Sequence changes in a nanobody designed against nitrogen regulatory protein P-II

The target was nitrogen regulatory protein P-II from Cyanophyceae.

Target sequence: MFESPHPSLQTVKKVDIIVSHALLEETLSVLDVVGVSGYTVLGNASGKGDRGLSRDDLDCDYSGNYIMTVCNSDEQLNRLIDKIQPFLKKAGGIFVVTTAQWLTH

Starting nanobody, numbered sequentially rather than by an antibody scheme: QVQLQESGGGLVMTGGSLRLSCAVSGRTLGIINMAWFRQAPGKEREFVSGMIWYGDRTYSADSVKDRFTISRDKTKNTVYLQMNSLKPEDTAVYYCAASLTYSSSGYSRLSLYDYWGQGTQVTVSS

In silico complex, binder last:
């Protein structure tokens, strides 16, 4: 981790989540409970994996949603991981953490 | 590619109810966020109510949250706005809008919506 070079940039943990449509509401509820400052959802995220496209492309189980959020502290990130990991292990999904810089405005 | 068509507007007395419909057609894959906006004469278009296409999550402007309910018929690709306890201040053209993106902090901004209907007039009289 390095110091921010611009005063309007803040170092954060960026979290990228991909879950099926069936898990979207529960995932957003976890984000609410953890208290993330906000999130963005993309309506369609196609891909290949345990639950990839295997049938007529009409099954909502292999069409997913991409969710992006940020965590401003390791404590918040750890709480998010603790709450989401159990259901990701059962149902599948992607959870990626990246150190990033966020432009404040 | 996506077409939105509102219907159900009209004249209604104060205290009455009206249900607006928005038929969604065309290339609807990827739509995640549906919303109703309204514009009274001489005013800016303003957010009324919205929902995430999947699940039961909805959100509404404070001025209407106890009176208006957004919903969806999962079988008809149709979004509704149930308006109860109508007031003269609710008089406006009501627009249906759709987006490929939902933002928890920005869902009320006009610029986040890619597709718009033509609007339906709602007039609330004394």
């Amino acid at each position: 981790m390095f110091e921010s070079p611009h005063p309007s940039l803040q170092t954060v943990k960026k979290v990228d989540i991909i879950v099926s449509h069936a898990l979207l509401e529960e995932t957003l509820s976890v984000l609410d409970v953890v208290g993330v400052s906000g999130y963005t959802v993309l309506g369609n995220a196609s891909g290949k994996g345990d639950r990839g496209l295997s049938r007529d492309d009409l099954d909502c189980d292999y069409s997913g949603n991409y969710i992006m959020t940020v965590c401003n502290s390791d404590e918040q990130l750890n709480r998010l991981i603790d709450k989401i990991q159990p259901f990701l292990k059962k149902a599948g999904g992607i959870f990626v953490v990246t150190t990033a810089q966020w432009l404040t405005h | 590619q996506v077409q939105l068509q509102e219907s159900g507007g009209g004249l209604v007395m104060t205290g009455g109810s009206l249900r607006l419909s928005c038929a969604v057609s065309g290339r609807t894959l990827g739509i995640i966020n549906m919303a109703w906006f309204r514009q009274a004469p001489g005013k800016e278009r303003e957010f009324v109510s919205g929902m995430i296409w999947y699940g039961d999550r909805t959100y509404s402007a404070d001025s209407v949250k106890d009176r208006f309910t957004i919903s969806r018929d999962k079988t008809k690709n149709t979004v509704y706005l149930q308006m109860n306890s109508l007031k003269p201040e609710d008089t406006a053209v009501y627009y249906c809008a759709a987006s490929l993106t939902y933002s928890s902090s920005g869902y009320s901004r006009l610029s986040l919506y890619d597709y718009w209907g033509q609007g339906t007039q709602v007039t609330v009289s004394s």

All structures and the effects of all changes were inferred from computational predictions, not measured.

The p.Tyr54Ser/p.Tyr102Phe/p.Ser103Asp mutant's predicted grip on the target was about the same as before. In CDR2, the small Ser54 gave up the tyrosine's packing against target His21 and Leu24, while in CDR3, Asp103 gained a hydrogen bond to target Thr40. Phe102 kept the contacts with target Tyr39 and Val41, suggesting that these did not need the hydroxyl. Loss and gain may have cancelled, and the starting design remained the parent sequence.

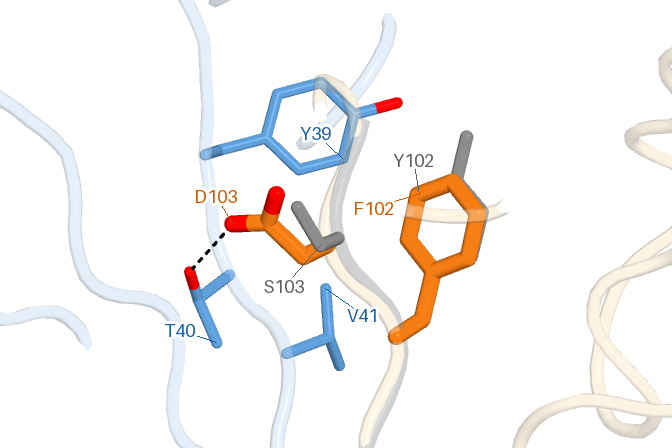
Close-up of p.Tyr102Phe/p.Ser103Asp, with old side chains in gray, new ones in orange, and target Tyr39, Thr40 and Val41 in blue. Here and below, any dashes link polar atoms that lie close in one sampled model; the text counts only contacts that most of the models share.

The main finding for p.Leu29Ile/p.Ile32Leu was that it greatly weakened the predicted interaction. In the parent's CDR1, Leu29 rested against target Asn44, and Ile32 against target Val41 and Gly43. The mutant could not be placed reliably and was dropped. Both changes only moved a side-chain branch, so shape may have mattered at one or both sites.

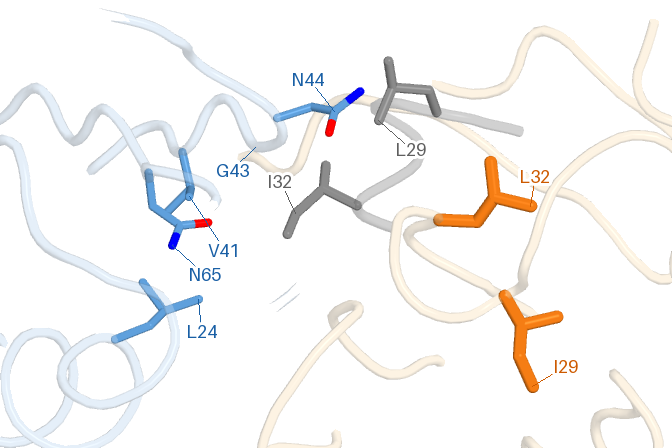
Changes p.Leu29Ile/p.Ile32Leu beside target Val41, Gly43 and Asn44.

With p.Gly55Leu/p.Leu100Gln/p.Tyr102Phe, predicted binding improved. Gly55 had made no consistent contact, whereas Leu55 lay against Leu24 and Glu25 of the target helix, and the neighbouring binder residue Tyr54 gained a hydrogen bond to target Asn65. Gln100 and Phe102 preserved the backbone hydrogen bonds to target Gly43 and Val41, respectively. Covering nonpolar helix surface with leucine was a plausible explanation, although that change was not tested alone. This mutant became the parent sequence.

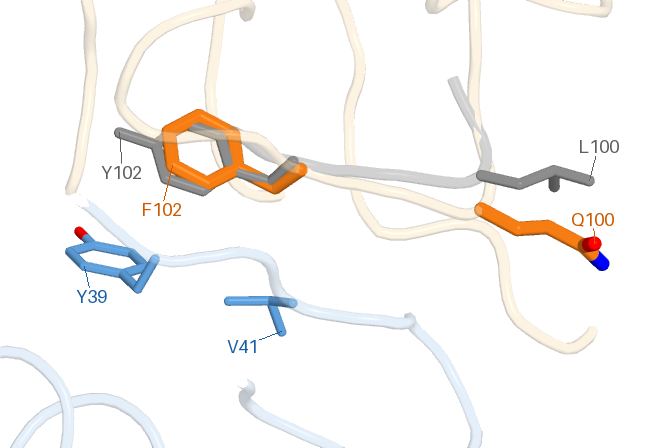
Changes p.Leu100Gln/p.Tyr102Phe with target Tyr39 and Val41.

In the p.Tyr59Phe/p.Thr101Val/p.Ser104Asp mutant, modelled recognition of the target was poorer than in the parent sequence. Ser104 had lain against target Tyr39 and hydrogen-bonded to its backbone through both main chain and side chain; Asp104 only contacted target Gly38. Phe59 lost a marginal contact with target Tyr39, and Val101 still met target Leu42. The lost bonds at position 104 seemed the likeliest cause, as a carboxylate cannot replace a hydroxyl as a donor. None of the changes was kept.

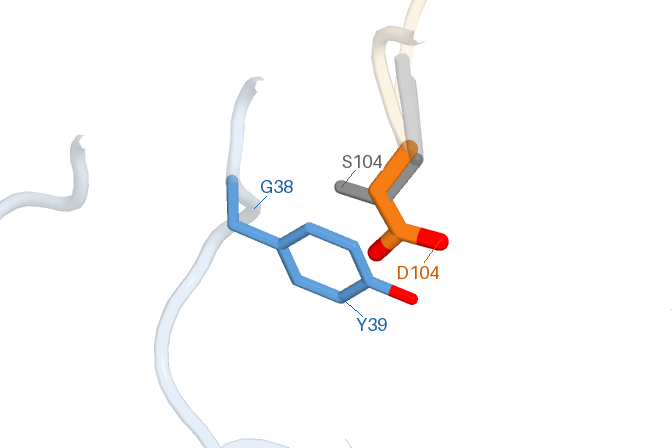
Change p.Ser104Asp beside target Gly38 and Tyr39.

The p.Ile32Thr/p.Tyr59Lys mutant's computed grip was far looser than the parent's, and it was set aside. No dependable binding arrangement emerged. Threonine may have been too small and polar for the place Ile32 occupied against target Val41 and Gly43, but an effect of the new charge at position 59 could not be excluded.

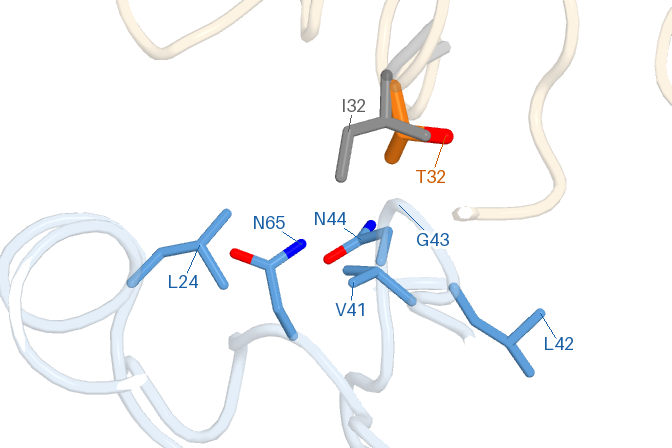
Change p.Ile32Thr, laid onto the parent's pose, near target Val41, Leu42 and Gly43.

The predicted effect of p.Arg57Leu/p.Gln100Val was a much weaker interaction. Arg57 had formed salt bridges with target Glu25 and Asp32, lain along target Leu28 and hydrogen-bonded to target Ser29. Leu57 only grazed target Leu28 and Tyr39, and binder Tyr54 lost a hydrogen bond to target His21. Val100 kept the backbone bond to target Gly43, which pointed to the loss of a long, positive side chain opposite the acidic helix. The parent sequence was retained.

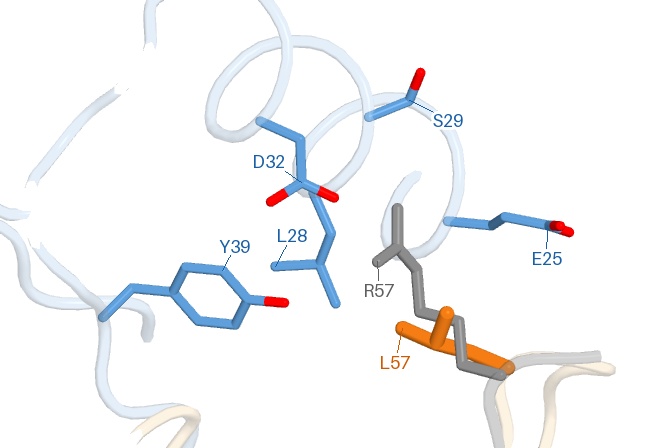
Change p.Arg57Leu with target Glu25, Leu28, Ser29 and Asp32.

As for p.Ile32Val/p.Ile52Val/p.Ser103Thr, predicted binding worsened. Val32 barely reached target Val41 and Gly43, Val52 lost faint contacts with target Leu24 and Leu28, and binder Tyr54 lost its hydrogen bonds to target His21 and Asn65. Thr103 gained packing against target Thr40, but this apparently did not offset the shortening of two hydrophobic side chains. The changes were not carried forward.

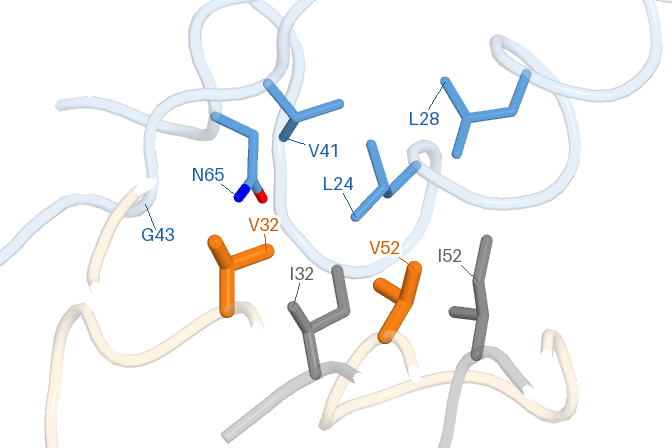
Changes p.Ile32Val/p.Ile52Val near target Leu24, Leu28, Val41 and Gly43.

In the p.Leu55Tyr/p.Arg57His/p.Phe102Asn mutant, computed recognition was far poorer than in the parent sequence, which was kept. The complex was too uncertain for its contacts to be read. The changes had replaced the leucine on the target helix, the salt-bridging arginine and the ring against target Tyr39 and Val41, and any of these losses could have contributed.

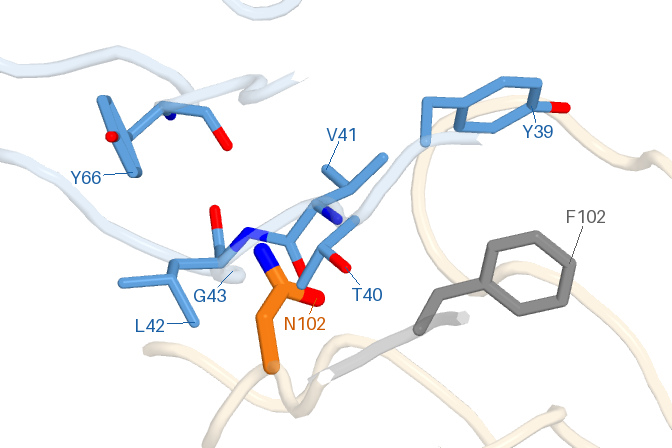
Change p.Phe102Asn, superimposed on the parent's pose, with target Tyr39, Thr40 and Val41.

The p.Leu29Lys/p.Arg57Gln mutant's hold on the target was predicted to be looser. Lys29 maintained the contact with target Asn44 and added a salt bridge to target Asp56. Neutral Gln57, however, lost both salt bridges to the helix and merely brushed target Asp32 and Tyr39, while binder Tyr54 again lost both hydrogen bonds. The new ion pair seemed not to make up for these losses, and the mutant was discarded.

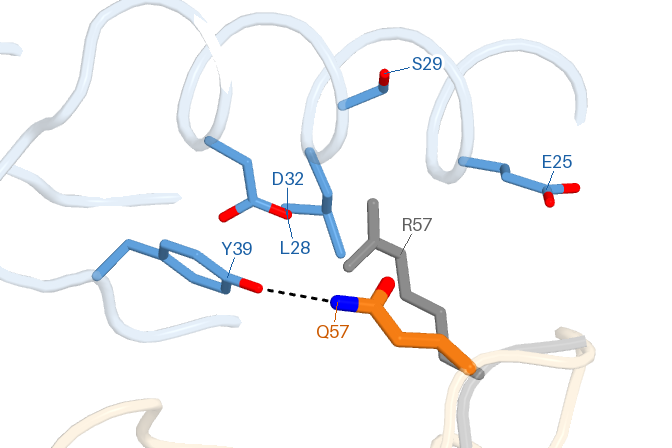
Change p.Arg57Gln with target Glu25, Leu28, Asp32 and Tyr39.

The key result for p.Leu55Met/p.Arg57Asn was a sharply weakened predicted interaction. No credible placement was found, and the parent sequence stood. Asparagine is short and uncharged and was unlikely to span target Glu25 and Asp32, in keeping with the other replacements of Arg57. The part played by Met55 could not be separated.

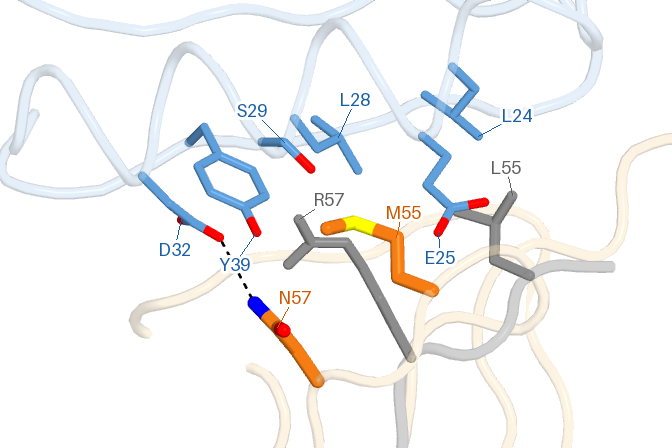
Changes p.Leu55Met/p.Arg57Asn beside target Leu24, Glu25, Leu28 and Asp32.

When it came to p.Leu29Val/p.Gly30Ser/p.Phe102Arg, modelled binding became much worse. The mutant had no well-defined position on the target and was not kept. Arginine would have brought a charge to the largely nonpolar site on target Tyr39 and Val41, and the CDR1 changes may have disturbed the approach to target Gly43 and Asn44.

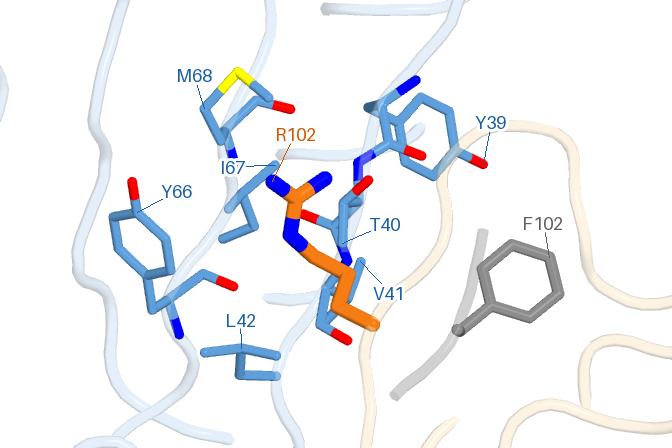
Change p.Phe102Arg, laid onto the parent's pose, near target Tyr39, Val41 and Tyr66.

In the p.Leu29Ile/p.Gly30Thr/p.Leu55Glu mutant, predicted recognition fell far below that of the parent sequence. Again there was no trustworthy structure, and the changes were dropped. Glu55 would have put a negative charge beside target Glu25, where leucine had packed. Alternatively, CDR1 may have tolerated the two β-branched residues poorly.

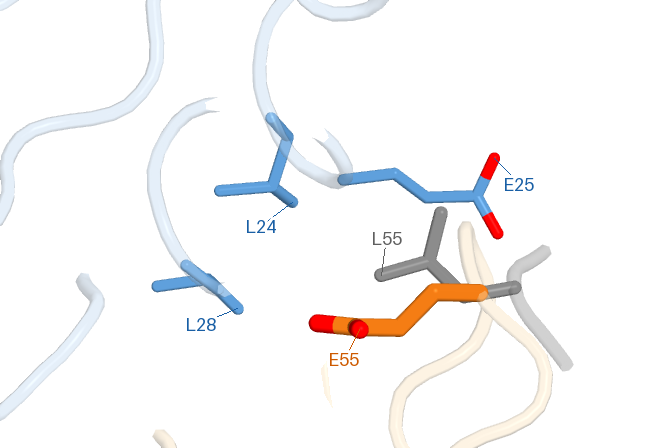
Change p.Leu55Glu with target Leu24, Glu25 and Leu28.

The p.Thr101Val/p.Ser103Asp mutant's predicted grip was tighter than before, and it became the parent sequence. Val101 kept threonine's shape while offering target Leu42 a wholly nonpolar partner. Asp103 hydrogen-bonded to target Thr40, which serine had scarcely reached, although binder Tyr54 lost its bond to target His21. Each change had appeared earlier in a mutant that brought no gain, suggesting that accompanying changes had masked a benefit or that the two worked best together.

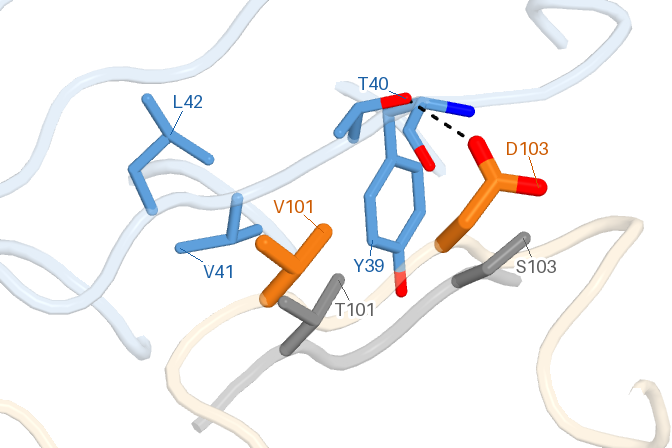
Changes p.Thr101Val/p.Ser103Asp along target Tyr39, Thr40, Val41 and Leu42.

The computed consequence of p.Arg27Met/p.Ser104Tyr was a greatly weakened interaction. The mutant could not be positioned with confidence and was set aside. Arg27 had made no stable contact with the target, so the more probable cause was the bulky tyrosine replacing a serine that had fitted closely against the backbone of target Tyr39.

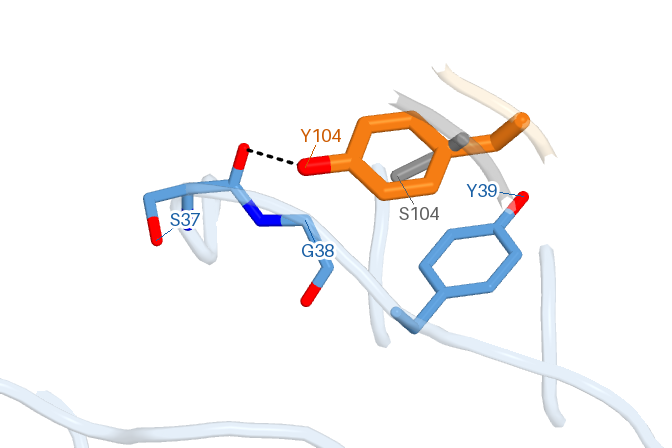
Change p.Ser104Tyr beside target Ser37, Gly38 and Tyr39.

With p.Tyr54Phe/p.Phe102Met/p.Ser104Ala, expected binding became far worse. Phe54 sat more closely against target His21 and Leu24 than the tyrosine had. Met102 and Ala104 kept their main-chain hydrogen bonds, but the ring's packing against target Tyr39 and Val41 disappeared, as did the serine hydroxyl's bond to target Tyr39. Binder Asp103 also lost its bond to target Thr40. Backbone pairing alone thus appeared insufficient, and the parent sequence was retained.

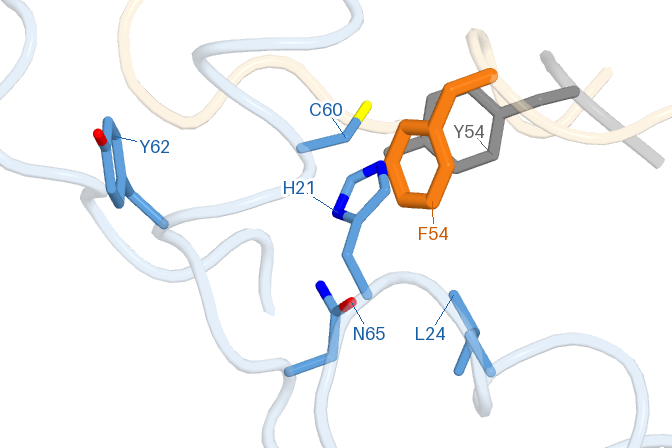
Change p.Tyr54Phe with target His21, Leu24 and Asn65.

In the p.Ile52Met/p.Tyr54Asn/p.Ser105Asn mutant, predicted recognition was improved over the parent sequence. Ile52 had only skimmed target Leu28, whereas the longer, flexible methionine settled against both target Leu28 and Val41. Asn105 turned a marginal contact into a hydrogen bond to the backbone of target Ser37. Asn54 made no lasting contact, but the tyrosine had touched the target only lightly in this parent, so little was probably lost. All three changes were kept, their separate contributions unresolved.

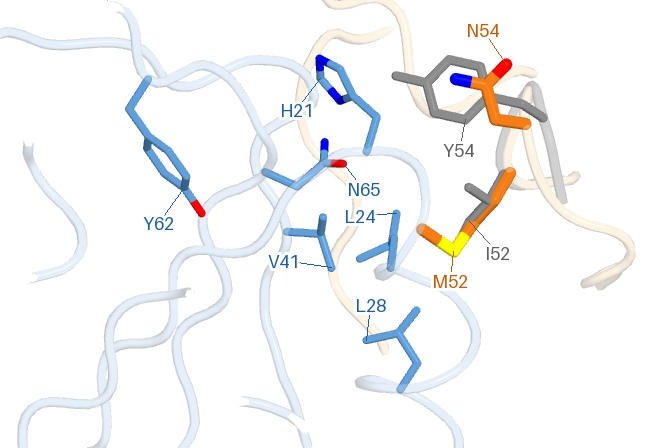
Changes p.Ile52Met/p.Tyr54Asn near target His21, Leu24, Leu28 and Val41.

This last mutant was the best design overall, differing from the start by p.Ile52Met/p.Tyr54Asn/p.Gly55Leu/p.Leu100Gln/p.Thr101Val/p.Tyr102Phe/p.Ser103Asp/p.Ser105Asn. It was predicted to bind far better than the starting nanobody, although confidence in its modelled interface was moderate.

Final sequence: QVQLQESGGGLVMTGGSLRLSCAVSGRTLGIINMAWFRQAPGKEREFVSGMMWNLDRTYSADSVKDRFTISRDKTKNTVYLQMNSLKPEDTAVYYCAASQVFDSNGYSRLSLYDYWGQGTQVTVSS

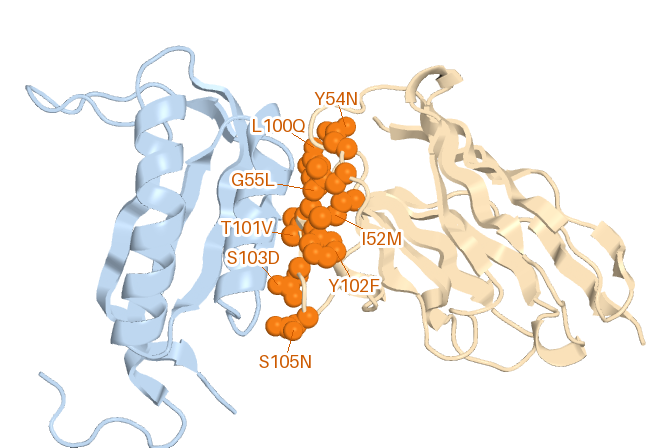
The final complex, with the target in pale blue, the binder in pale orange and side chains that differ from the start as orange spheres.

Taken together, the predictions favored a binder that engaged both a strand and a helix of the target, though every preference was inferred from combined changes. Along the strand and its flanks, binder positions 100, 102 and 104 paired with the backbone of target Gly43, Val41 and Tyr39. The favored side chains were a nonpolar one at 101, an aromatic ring at 102, a hydrogen-bond acceptor at 103, serine at 104 and a polar group at 105 able to reach target Ser37. Against the helix, the predictions favored hydrophobic Met52 and Leu55, with Arg57 bridging target Glu25 and Asp32, while Tyr54 was replaceable. In CDR1 they favored keeping Leu29, Gly30 and Ile32 near target Gly43 and Asn44. They argued against replacing Arg57 or Ser104, removing the ring at 102, or shortening or reshaping Ile32, since every mutant that did so fared worse.